# Interface note: a 93-residue minibinder on zymogen granule membrane protein 16-like

## The covered surface

The binder covers a patch of exposed strands and neighbouring loops on zymogen granule membrane protein 16-like from *Monodelphis domestica*, where greasy side chains lie among charged ones. The sequence used may be one domain of the protein.

Target sequence: MLALALLALLCVSAESVQPRESSYNGEYGGEGGEPFSHSGNQLDGPITAIRIRVNRYYIVGLQVRYGKEWSNYVGGSQGNLEEILLFPGESIIHVSGRYKYHVLQLVFVTDMGRYLLFGKATGTSFNAAPLYPNTVLRFLSGRSGSLINAIGFHWDAYPQ

One target strand supplies N80, L81, E82, E83, I84, L85 and L86, and runs on into loop residues F87 and P88. Another supplies R114, Y115 and L117. R65, also in a strand, and the loop residues K68 and W70 complete the patch. It therefore offers leucines and aromatic rings to pack on, basic side chains that could pair with acids, and strand backbone open to hydrogen bonding.

Starting binder sequence: MEEIELKTFEVEFRGEKYTLQIFRLGDGPNLRIIPVDDPDRSLTVPLTREQFEKLLSTTDPDEVERILEFLEHEYPDYFFDFMGRDRRRRRRR

Here is the predicted structure of the unmutated complex.
């Protein structure tokens, strides 16, 4: 009798707990440029493709597809524009990279074991990963001007 | 970590010339598509193992075209945007 009542109380208490799912890593890079955030873009859906403009030395600009809608482009116009698609349902679960006063390299790792590499392996390294299990990269933020000055990563549950 | 380029060749597709690069990054096989007339941009498409193996082994341009047509069907918005921009610019007014 008492054990069943205690289990019922524990079940009710457990049902009221709301687990945390969002986490953030960054900012990685320098202090120049103007802030940007894709927090509103996450409402359009999961990340489905990434465009990065690179030149010989820098990550110059970026644009991300959320669901079926591209974010506004941020950064400069000098360099090669590299677009990489994801498989349907594929998610980014880790980001590493390099920076100094600007972002120099980005490497996205997916839950299908794929790597999406942009830029060159020079500068100070960083590693970004979600704090909570079963969360994925939902959106980016950072600073930009004629280059990508800094970048940060926002993790949350896969959108429903 | 570095890209391992396995094959590079040119094709004509839908009246335009492209450089195709078959490469791995980690265990992930990819096809990079670069317009010969606009090499400052590229589209990289993930490949299944079957597609990757066929693109590596084939010498038949018709087989390459059929694989590109299949990928175009699987990713129509991206292919339309990537290739349609070139056509819109060339046909402009």
């Amino acid at each position: 009798m008492l054990a069943l009542a205690l289990l019922a109380l524990l079940c009710v208490s457990a049902e009221s707990v709301q687990p945390r799912e969002s986490s953030y890593n960054g900012e990685y890079g320098g202090e120049g440029g103007e802030p940007f955030s894709h927090s509103g873009n996450q409402l359009d859906g999961p990340i489905t493709a990434i465009r990065i403009r690179v030149n010989r030395y820098y990550i110059v600009g970026l644009q991300v597809r959320y669901g079926k809608e591209w974010s506004n482009y941020v950064g400069g116009s000098q360099g090669n524009l590299e677009e990489i698609l994801l498989f349907p349902g594929e998610s980014i679960i880790h980001v590493s990279g390099r920076y100094k006063y600007h972002v120099l390299q980005l490497v996205f790792v997916t839950d299908m074991g794929r790597y999406l590499l942009f830029g060159k392996a020079t500068g100070t390294s960083f590693n970004a990963a979600p704090l909570y299990p079963n969360t994925v990269l939902r959106f980016l933020s950072g600073r930009s001007g004629s280059l990508i000055n800094a970048i940060g990563f926002h993790w949350d549950a896969y959108p429903q | 970590m570095e890209e391992i380029e396995l094959k590079t060749f040119e094709v004509e597709f839908r009246g335009e010339k492209y450089t195709l690069q078959i490469f791995r990054l980690g265990d992930g096989p990819n096809l990079r598509i670069i317009p010969v007339d606009d090499p400052d941009r590229s589209l990289t498409v993930p490949l299944t193992r079957e597609q990757f193996e066929k693109l590596l082994s084939t010498t038949d341009p018709d087989e390459v075209e059929r694989i590109l047509e299949f990928l175009e069907h699987e990713y129509p918005d991206y292919f339309f945007d990537f290739m349609g921009r070139d056509r819109r610019r060339r046909r402009r007014r």

In the starting model, binder strand 4 lay beside the target's 81–85 stretch. D40, S42 and T44 made backbone-to-backbone hydrogen bonds there, while L43 and P46 packed on target side chains. Binder M1 and L25 covered target Y115, N30 hydrogen-bonded to R114, and helix 3 brought D77, Y78 and D81 to R65 and R51.

Nothing here was measured in a laboratory: the structures are models, and each effect was called from a structure prediction model's own score for the interface. In each trial, the mutations were made on the parent, the best design so far.

## Helix 3, strand 4 and strand 1

Trial 1 was D81→G. In the parent, D81 on helix 3 formed a salt bridge with target R51. The mutation brought a large predicted loss, so the parent stood. The model no longer settled on a dependable placement for the binder. A likely reason is that glycine has no negative charge to offer R51.

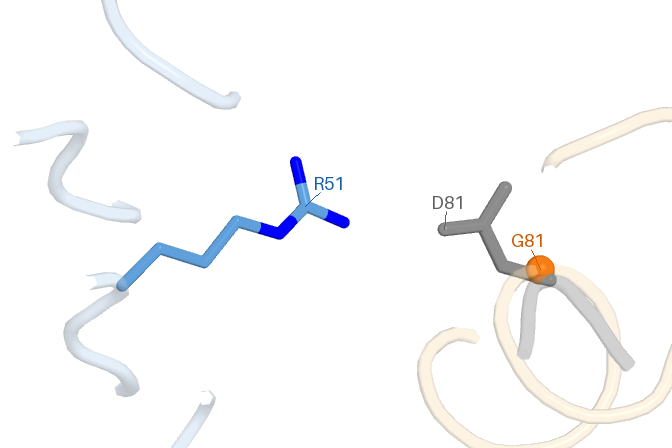
Close-up of binder D81→G, with the old side chain gray, the new one orange and target R51 blue. Here and below, any dashes link polar atoms that lie close in one sampled model; the text goes by what most predictions agree on, which may be fewer bonds.

Trial 2 combined D40→I and Y75→F. D40, in a loop, bonded to target L81 through its backbone alone, and Y75 packed on L85. Together the mutations were predicted to be strongly deleterious, and the parent was kept. I40 retained the backbone bond and packed on N80; F75 still packed on L85. One possible reason is the poor match between greasy isoleucine and polar N80, but the pair was not separated.

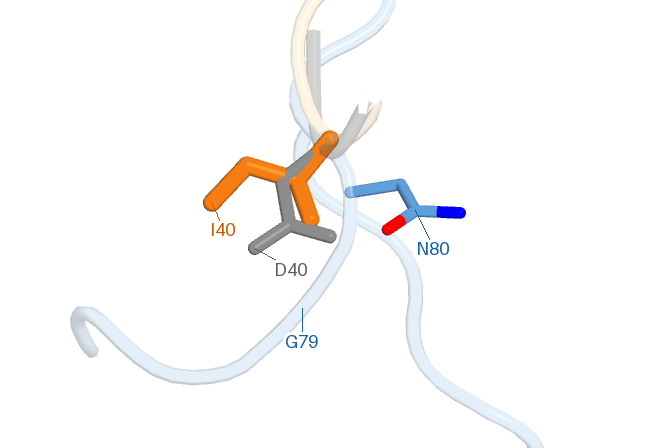
Close-up of binder D40→I, with target G79 and N80 drawn.

Trial 3 paired R41→K with P46→A, both on strand 4. R41 made only slight contact with target L81, whereas P46 packed on L85, F87 and R114. A large predicted loss followed, leaving the parent unchanged. The binder had no reliable modelled position, so no new contacts can be read. Alanine's smaller surface at position 46 may have contributed, though R41→K came with it.

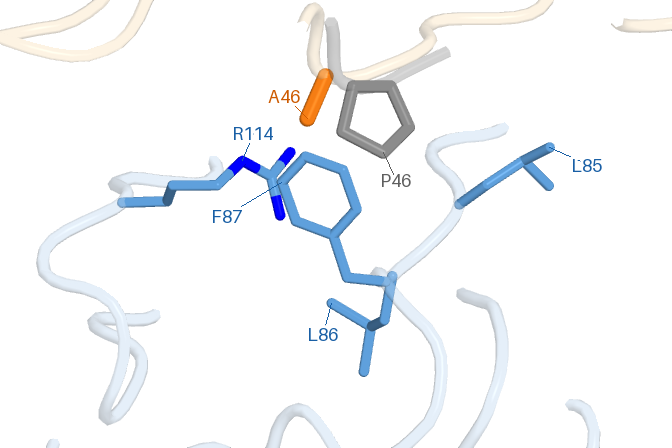
Close-up of binder P46→A, laid onto the earlier design's pose, with target L85, L86, F87 and R114 drawn.

Trial 4 joined E5→I on strand 1 to G84→E on helix 3. Neither parent residue had a lasting contact with the target. The pair was nevertheless predicted to be strongly deleterious and was not carried forward. Confidence in the binder's placement was lost, and the contacts do not explain why.

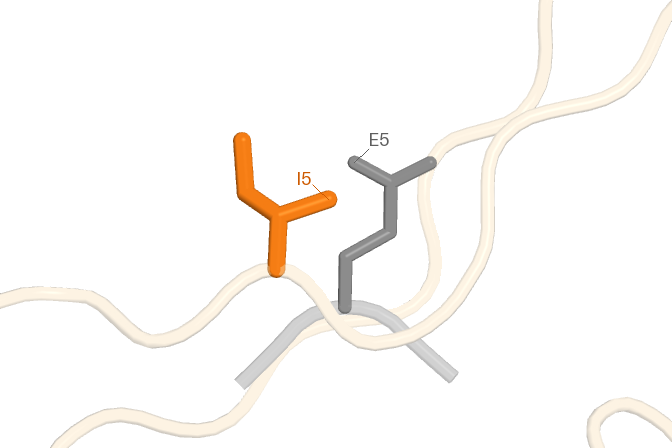
Close-up of binder E5→I, where no target residue is close enough to be drawn.

## The strand 2 loop and helix 3

Trial 5 made G26→L and Y78→L. G26, in a loop, grazed target Y115. Y78, on helix 3, hydrogen-bonded to T48 and R65 and packed on A49, R65 and L85. The result was another large predicted loss, and the parent remained in place. The model gave no trustworthy pose. Leucine cannot make the tyrosine side chain's hydrogen bonds, which may have mattered, but G26→L could equally be responsible.

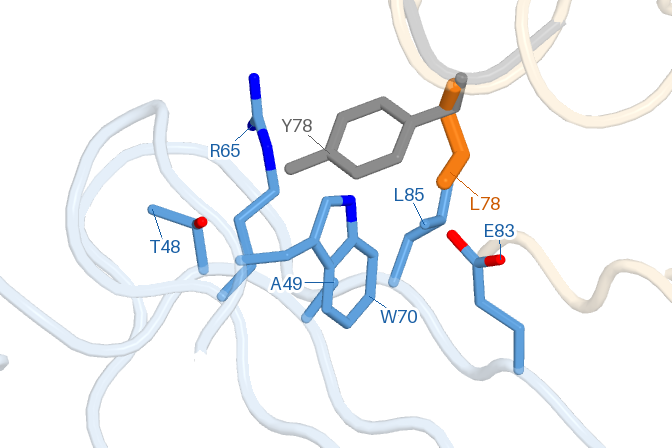
Close-up of binder Y78→L, laid onto the earlier design's pose, with target T48, A49, R65, W70, E83 and L85 drawn.

Trial 6 was D27→L alone. D27, in the same loop as G26, came only marginally close to target G113. Here the model predicted a plain gain, and D27→L was carried forward into a new parent. L27 itself had no lasting target contact; elsewhere, Y75 now also packed on P88 and Y78 on T48. These small additions accompany the gain, but do not show how a change in the loop produced it.

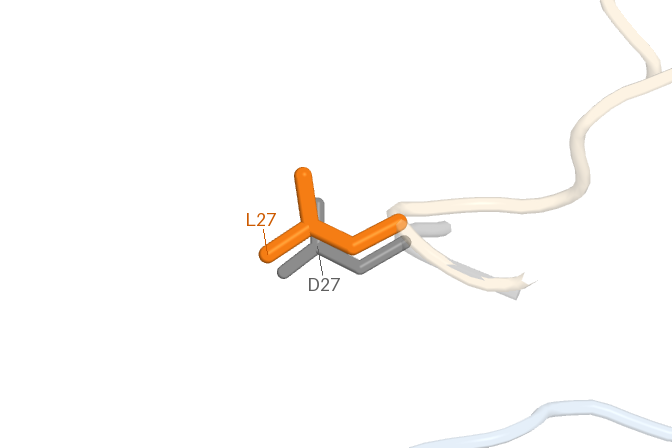
Close-up of binder D27→L, where no target residue is close enough to be drawn.

Trial 7 replaced D77 with leucine. D77, on helix 3, held a salt bridge with target R65. D77→L was predicted to be strongly deleterious, and the parent with L27 was retained. No credible docked arrangement emerged. The likely cause is the loss of the negative charge facing R65, since leucine can pack but cannot form a salt bridge.

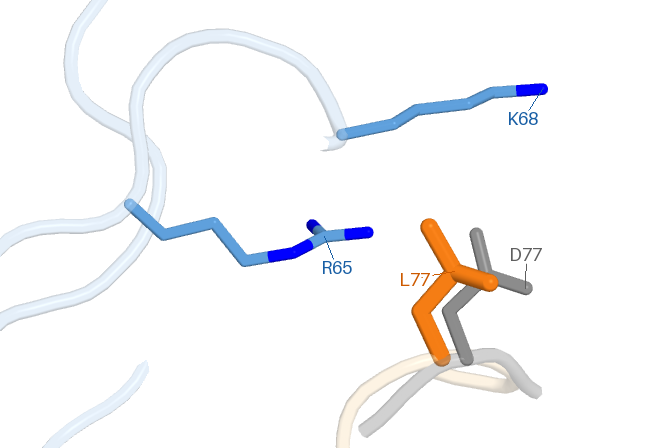
Close-up of binder D77→L, laid onto the earlier design's pose, with target R65 and K68 drawn.

## Strands 2 to 4 beside the target strands

Trial 8 combined L25→I on strand 2 with D40→G in the loop before strand 4. L25 packed on target Y115 and L117; D40 made its backbone bond with L81. The pair gave a plain predicted gain, and both mutations entered the parent. I25 kept the same packing and G40 the same backbone bond, while Y78 no longer packed on T48. The unchanged contacts leave the source of the gain open, and neither mutation can claim it alone.

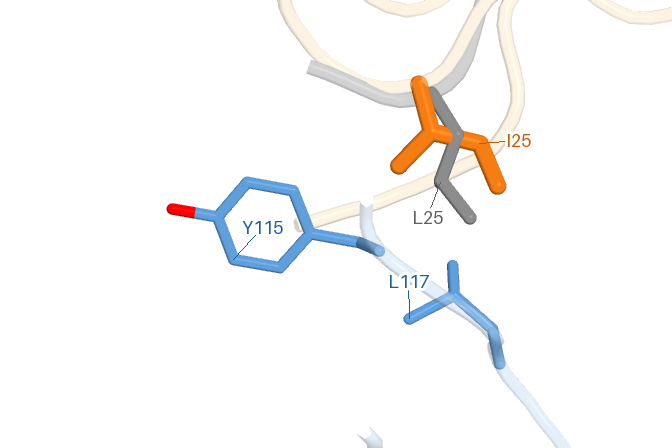
Close-up of binder L25→I, with target Y115 and L117 drawn.

Trial 9 made N30→Y on strand 3 and L43→F on strand 4. N30 hydrogen-bonded to target R114, and L43 packed on E83 and L85. A large predicted loss resulted, so neither was adopted. Y30 hydrogen-bonded instead to the backbone of Y115, F43 kept its packing, and the whole binder shifted. The added aromatic bulk may have forced that shift, though the trial does not show at which position.

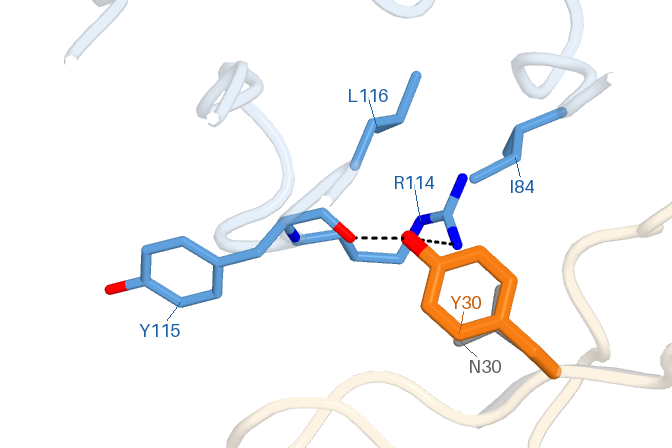
Close-up of binder N30→Y, with target I84, R114, Y115 and L116 drawn.

## Helix 3 and the strand 4 end

Trial 10 changed R41→S and Y78→P. R41 still made only slight contact with target L81. Y78 hydrogen-bonded to the side chains of T48 and R65 and to the backbone of T48, and packed on A49, R65, W70 and L85. The combination was predicted to be beneficial, a plain gain, and became the new parent. P78 packed only on R65 and L85, while Y75 gained a hydrogen bond to the backbone of L86. That new bond may have helped offset the lost tyrosine contacts, but the two mutations were not tested apart.

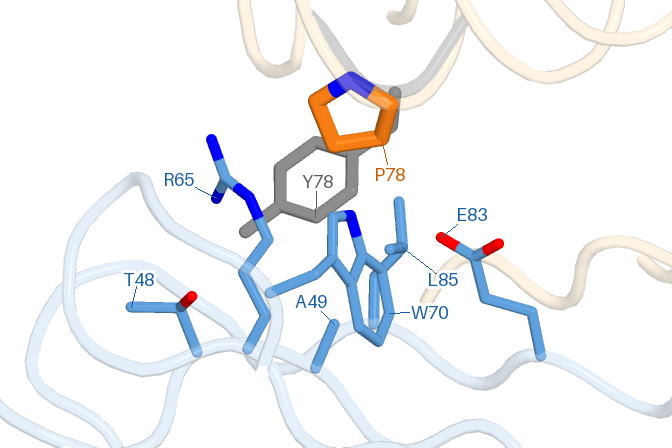
Close-up of binder Y78→P, with target T48, A49, R65, W70, E83 and L85 drawn.

Trial 11 returned to position 77 with D77→E. The parent's aspartate held its salt bridge with target R65. The mutation was predicted to be neutral, and the parent was left as it was. E77 made the same salt bridge, so keeping the negative charge probably accounts for the lack of change.

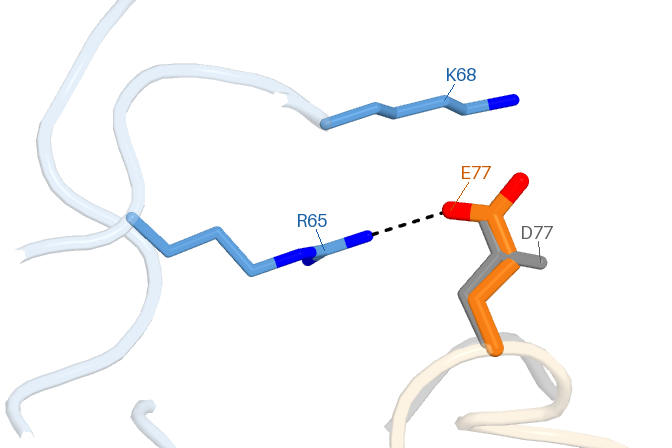
Close-up of binder D77→E, with target R65 and K68 drawn.

Trial 12 made M1→V and P46→W. M1 packed on target Y115 and L117; P46 packed on L85, L86, F87 and R114. Together they brought a large predicted loss, and the parent held. V1 reached only Y115. W46 packed on F87, M112 and R114, and Y75 also packed on F87, but I25 lost L117, N30 lost its hydrogen bond to R114, and Y75 lost its bond to the L86 backbone. Tryptophan's bulk at position 46 may have disturbed these neighbours.

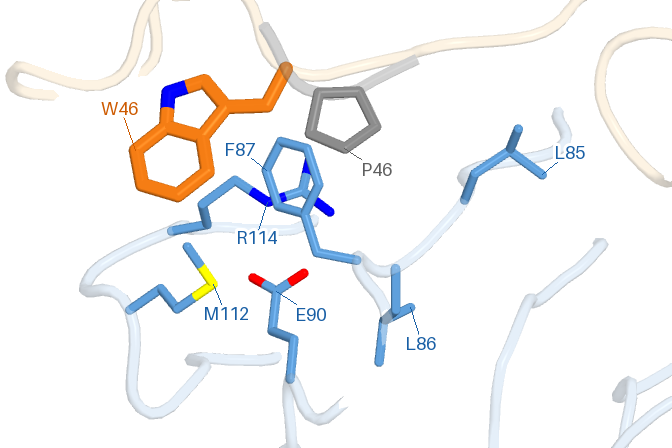
Close-up of binder P46→W, with target L85, L86, F87, E90, M112 and R114 drawn.

Trial 13 lengthened two helix 3 acids, D77→E and D81→E. D77 paired with target R65, while D81 in this parent had only slight contact with W70. The model predicted essentially no change, and neither mutation was carried forward. E77 formed salt bridges with R65 and K68; E81 formed one with R51 and a hydrogen bond to W70. Both positions kept their negative charge, which fits the neutral result, even though the extra contacts brought no predicted benefit.

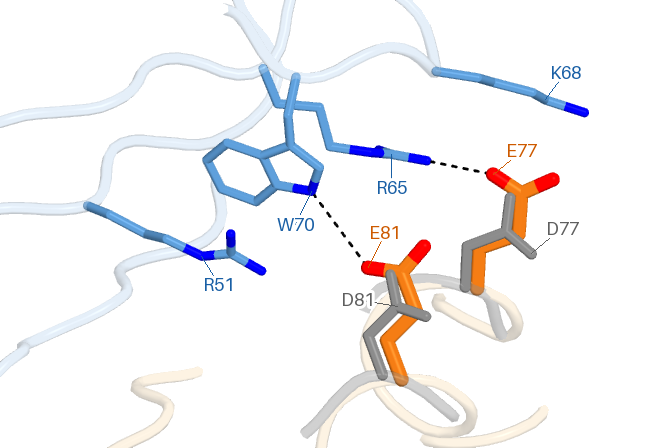
Close-up of binder D77→E and D81→E, with target R51, R65, K68 and W70 drawn.

## The N-terminus, strand 2 and helix 3

Trial 14 joined E3→L to I25→Q. E3 made slight contact with target L117, and I25 packed on Y115 and L117. A plain predicted loss followed, and the parent was retained. L3 had no lasting target contact, and Q25 kept only a backbone-to-backbone hydrogen bond with Y115. L27 gained packing and a backbone bond at G113. Polar glutamine probably replaces isoleucine's greasy packing poorly, though E3→L may have contributed.

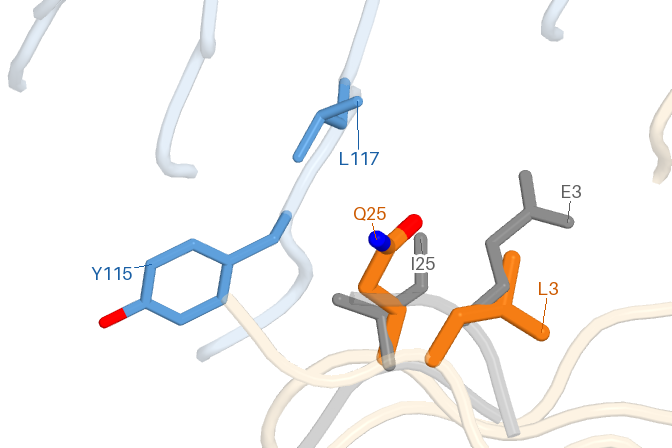
Close-up of binder I25→Q and E3→L, with target Y115 and L117 drawn.

Trial 15 made M1→Y and P78→W. M1 packed on target Y115 and L117, and P78 on R65 and L85. The pair was predicted to be strongly deleterious, and the parent stayed. Y1 kept both contacts, and W78 added T48 and A49 to those of P78. However, P46 lost its packing on L86, and Y75 its bond to the L86 backbone. The larger tryptophan may have disturbed this neighbouring region, but M1→Y cannot be excluded.

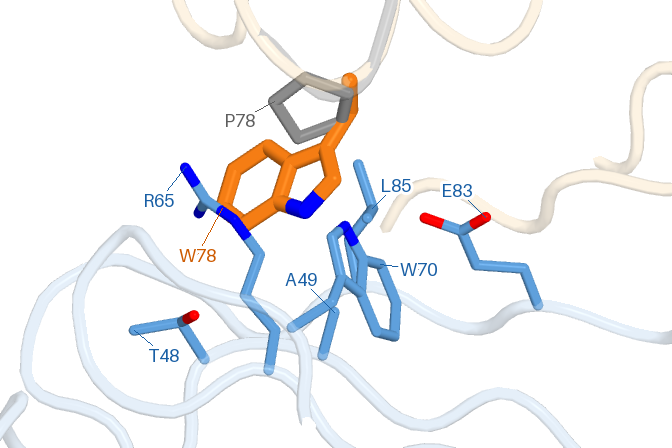
Close-up of binder P78→W, with target T48, A49, R65, W70, E83 and L85 drawn.

## The final interface

The best design was the parent formed in trial 10, carrying L25→I, D27→L, D40→G, R41→S and Y78→P. Its predicted improvement over the start was large, and its modelled interface was confident.

Final binder sequence: MEEIELKTFEVEFRGEKYTLQIFRIGLGPNLRIIPVDDPGSSLTVPLTREQFEKLLSTTDPDEVERILEFLEHEYPDPFFDFMGRDRRRRRRR

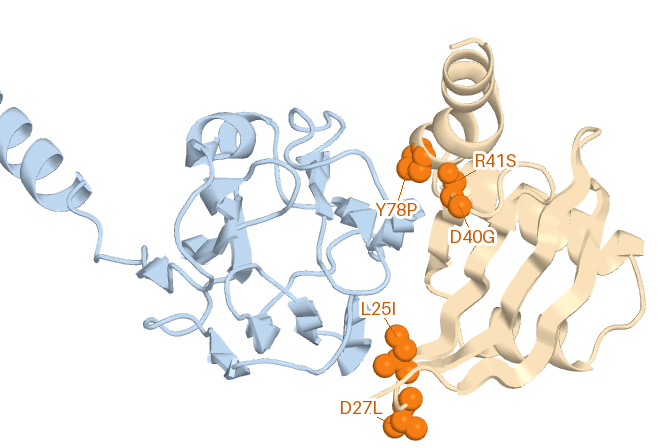
The whole final complex, with the target pale blue, the binder pale orange and the side chains that differ from the start shown as orange spheres.

## What this target wants from a binder

The predictions favor an acid at binder position 77, facing target R65: glutamate was neutral there and leucine, tested alone, was strongly deleterious. Position 81, near R51, also favors an acid over glycine.

Toward target Y115 and L117, they favor a greasy side chain at position 25; leucine and isoleucine both packed there, while glutamine came with a loss. Methionine is the safer choice at position 1, although valine and tyrosine were tried only alongside other mutations. Asparagine at 30, bonded to R114, and leucine at 43 are also best kept, with the same doubt.

Along target residues 81–85, strand 4 should keep its backbone pairing. Glycine at 40 preserves that bond and was part of a gain; isoleucine there was part of a loss. At 46, proline is favored against L85, L86, F87 and R114, since both smaller alanine and larger tryptophan accompanied large losses.

At 78, compact proline is favored within the final design, while leucine and tryptophan appeared in losing pairs. Tyrosine at 75 can pack on L85 and bond to the L86 backbone. Leucine at 27 is favored even without a clear contact to explain it. The main things to avoid are losing the acid near R65, putting a polar side chain against Y115 and L117, and adding bulk that disturbs the contacts around L86.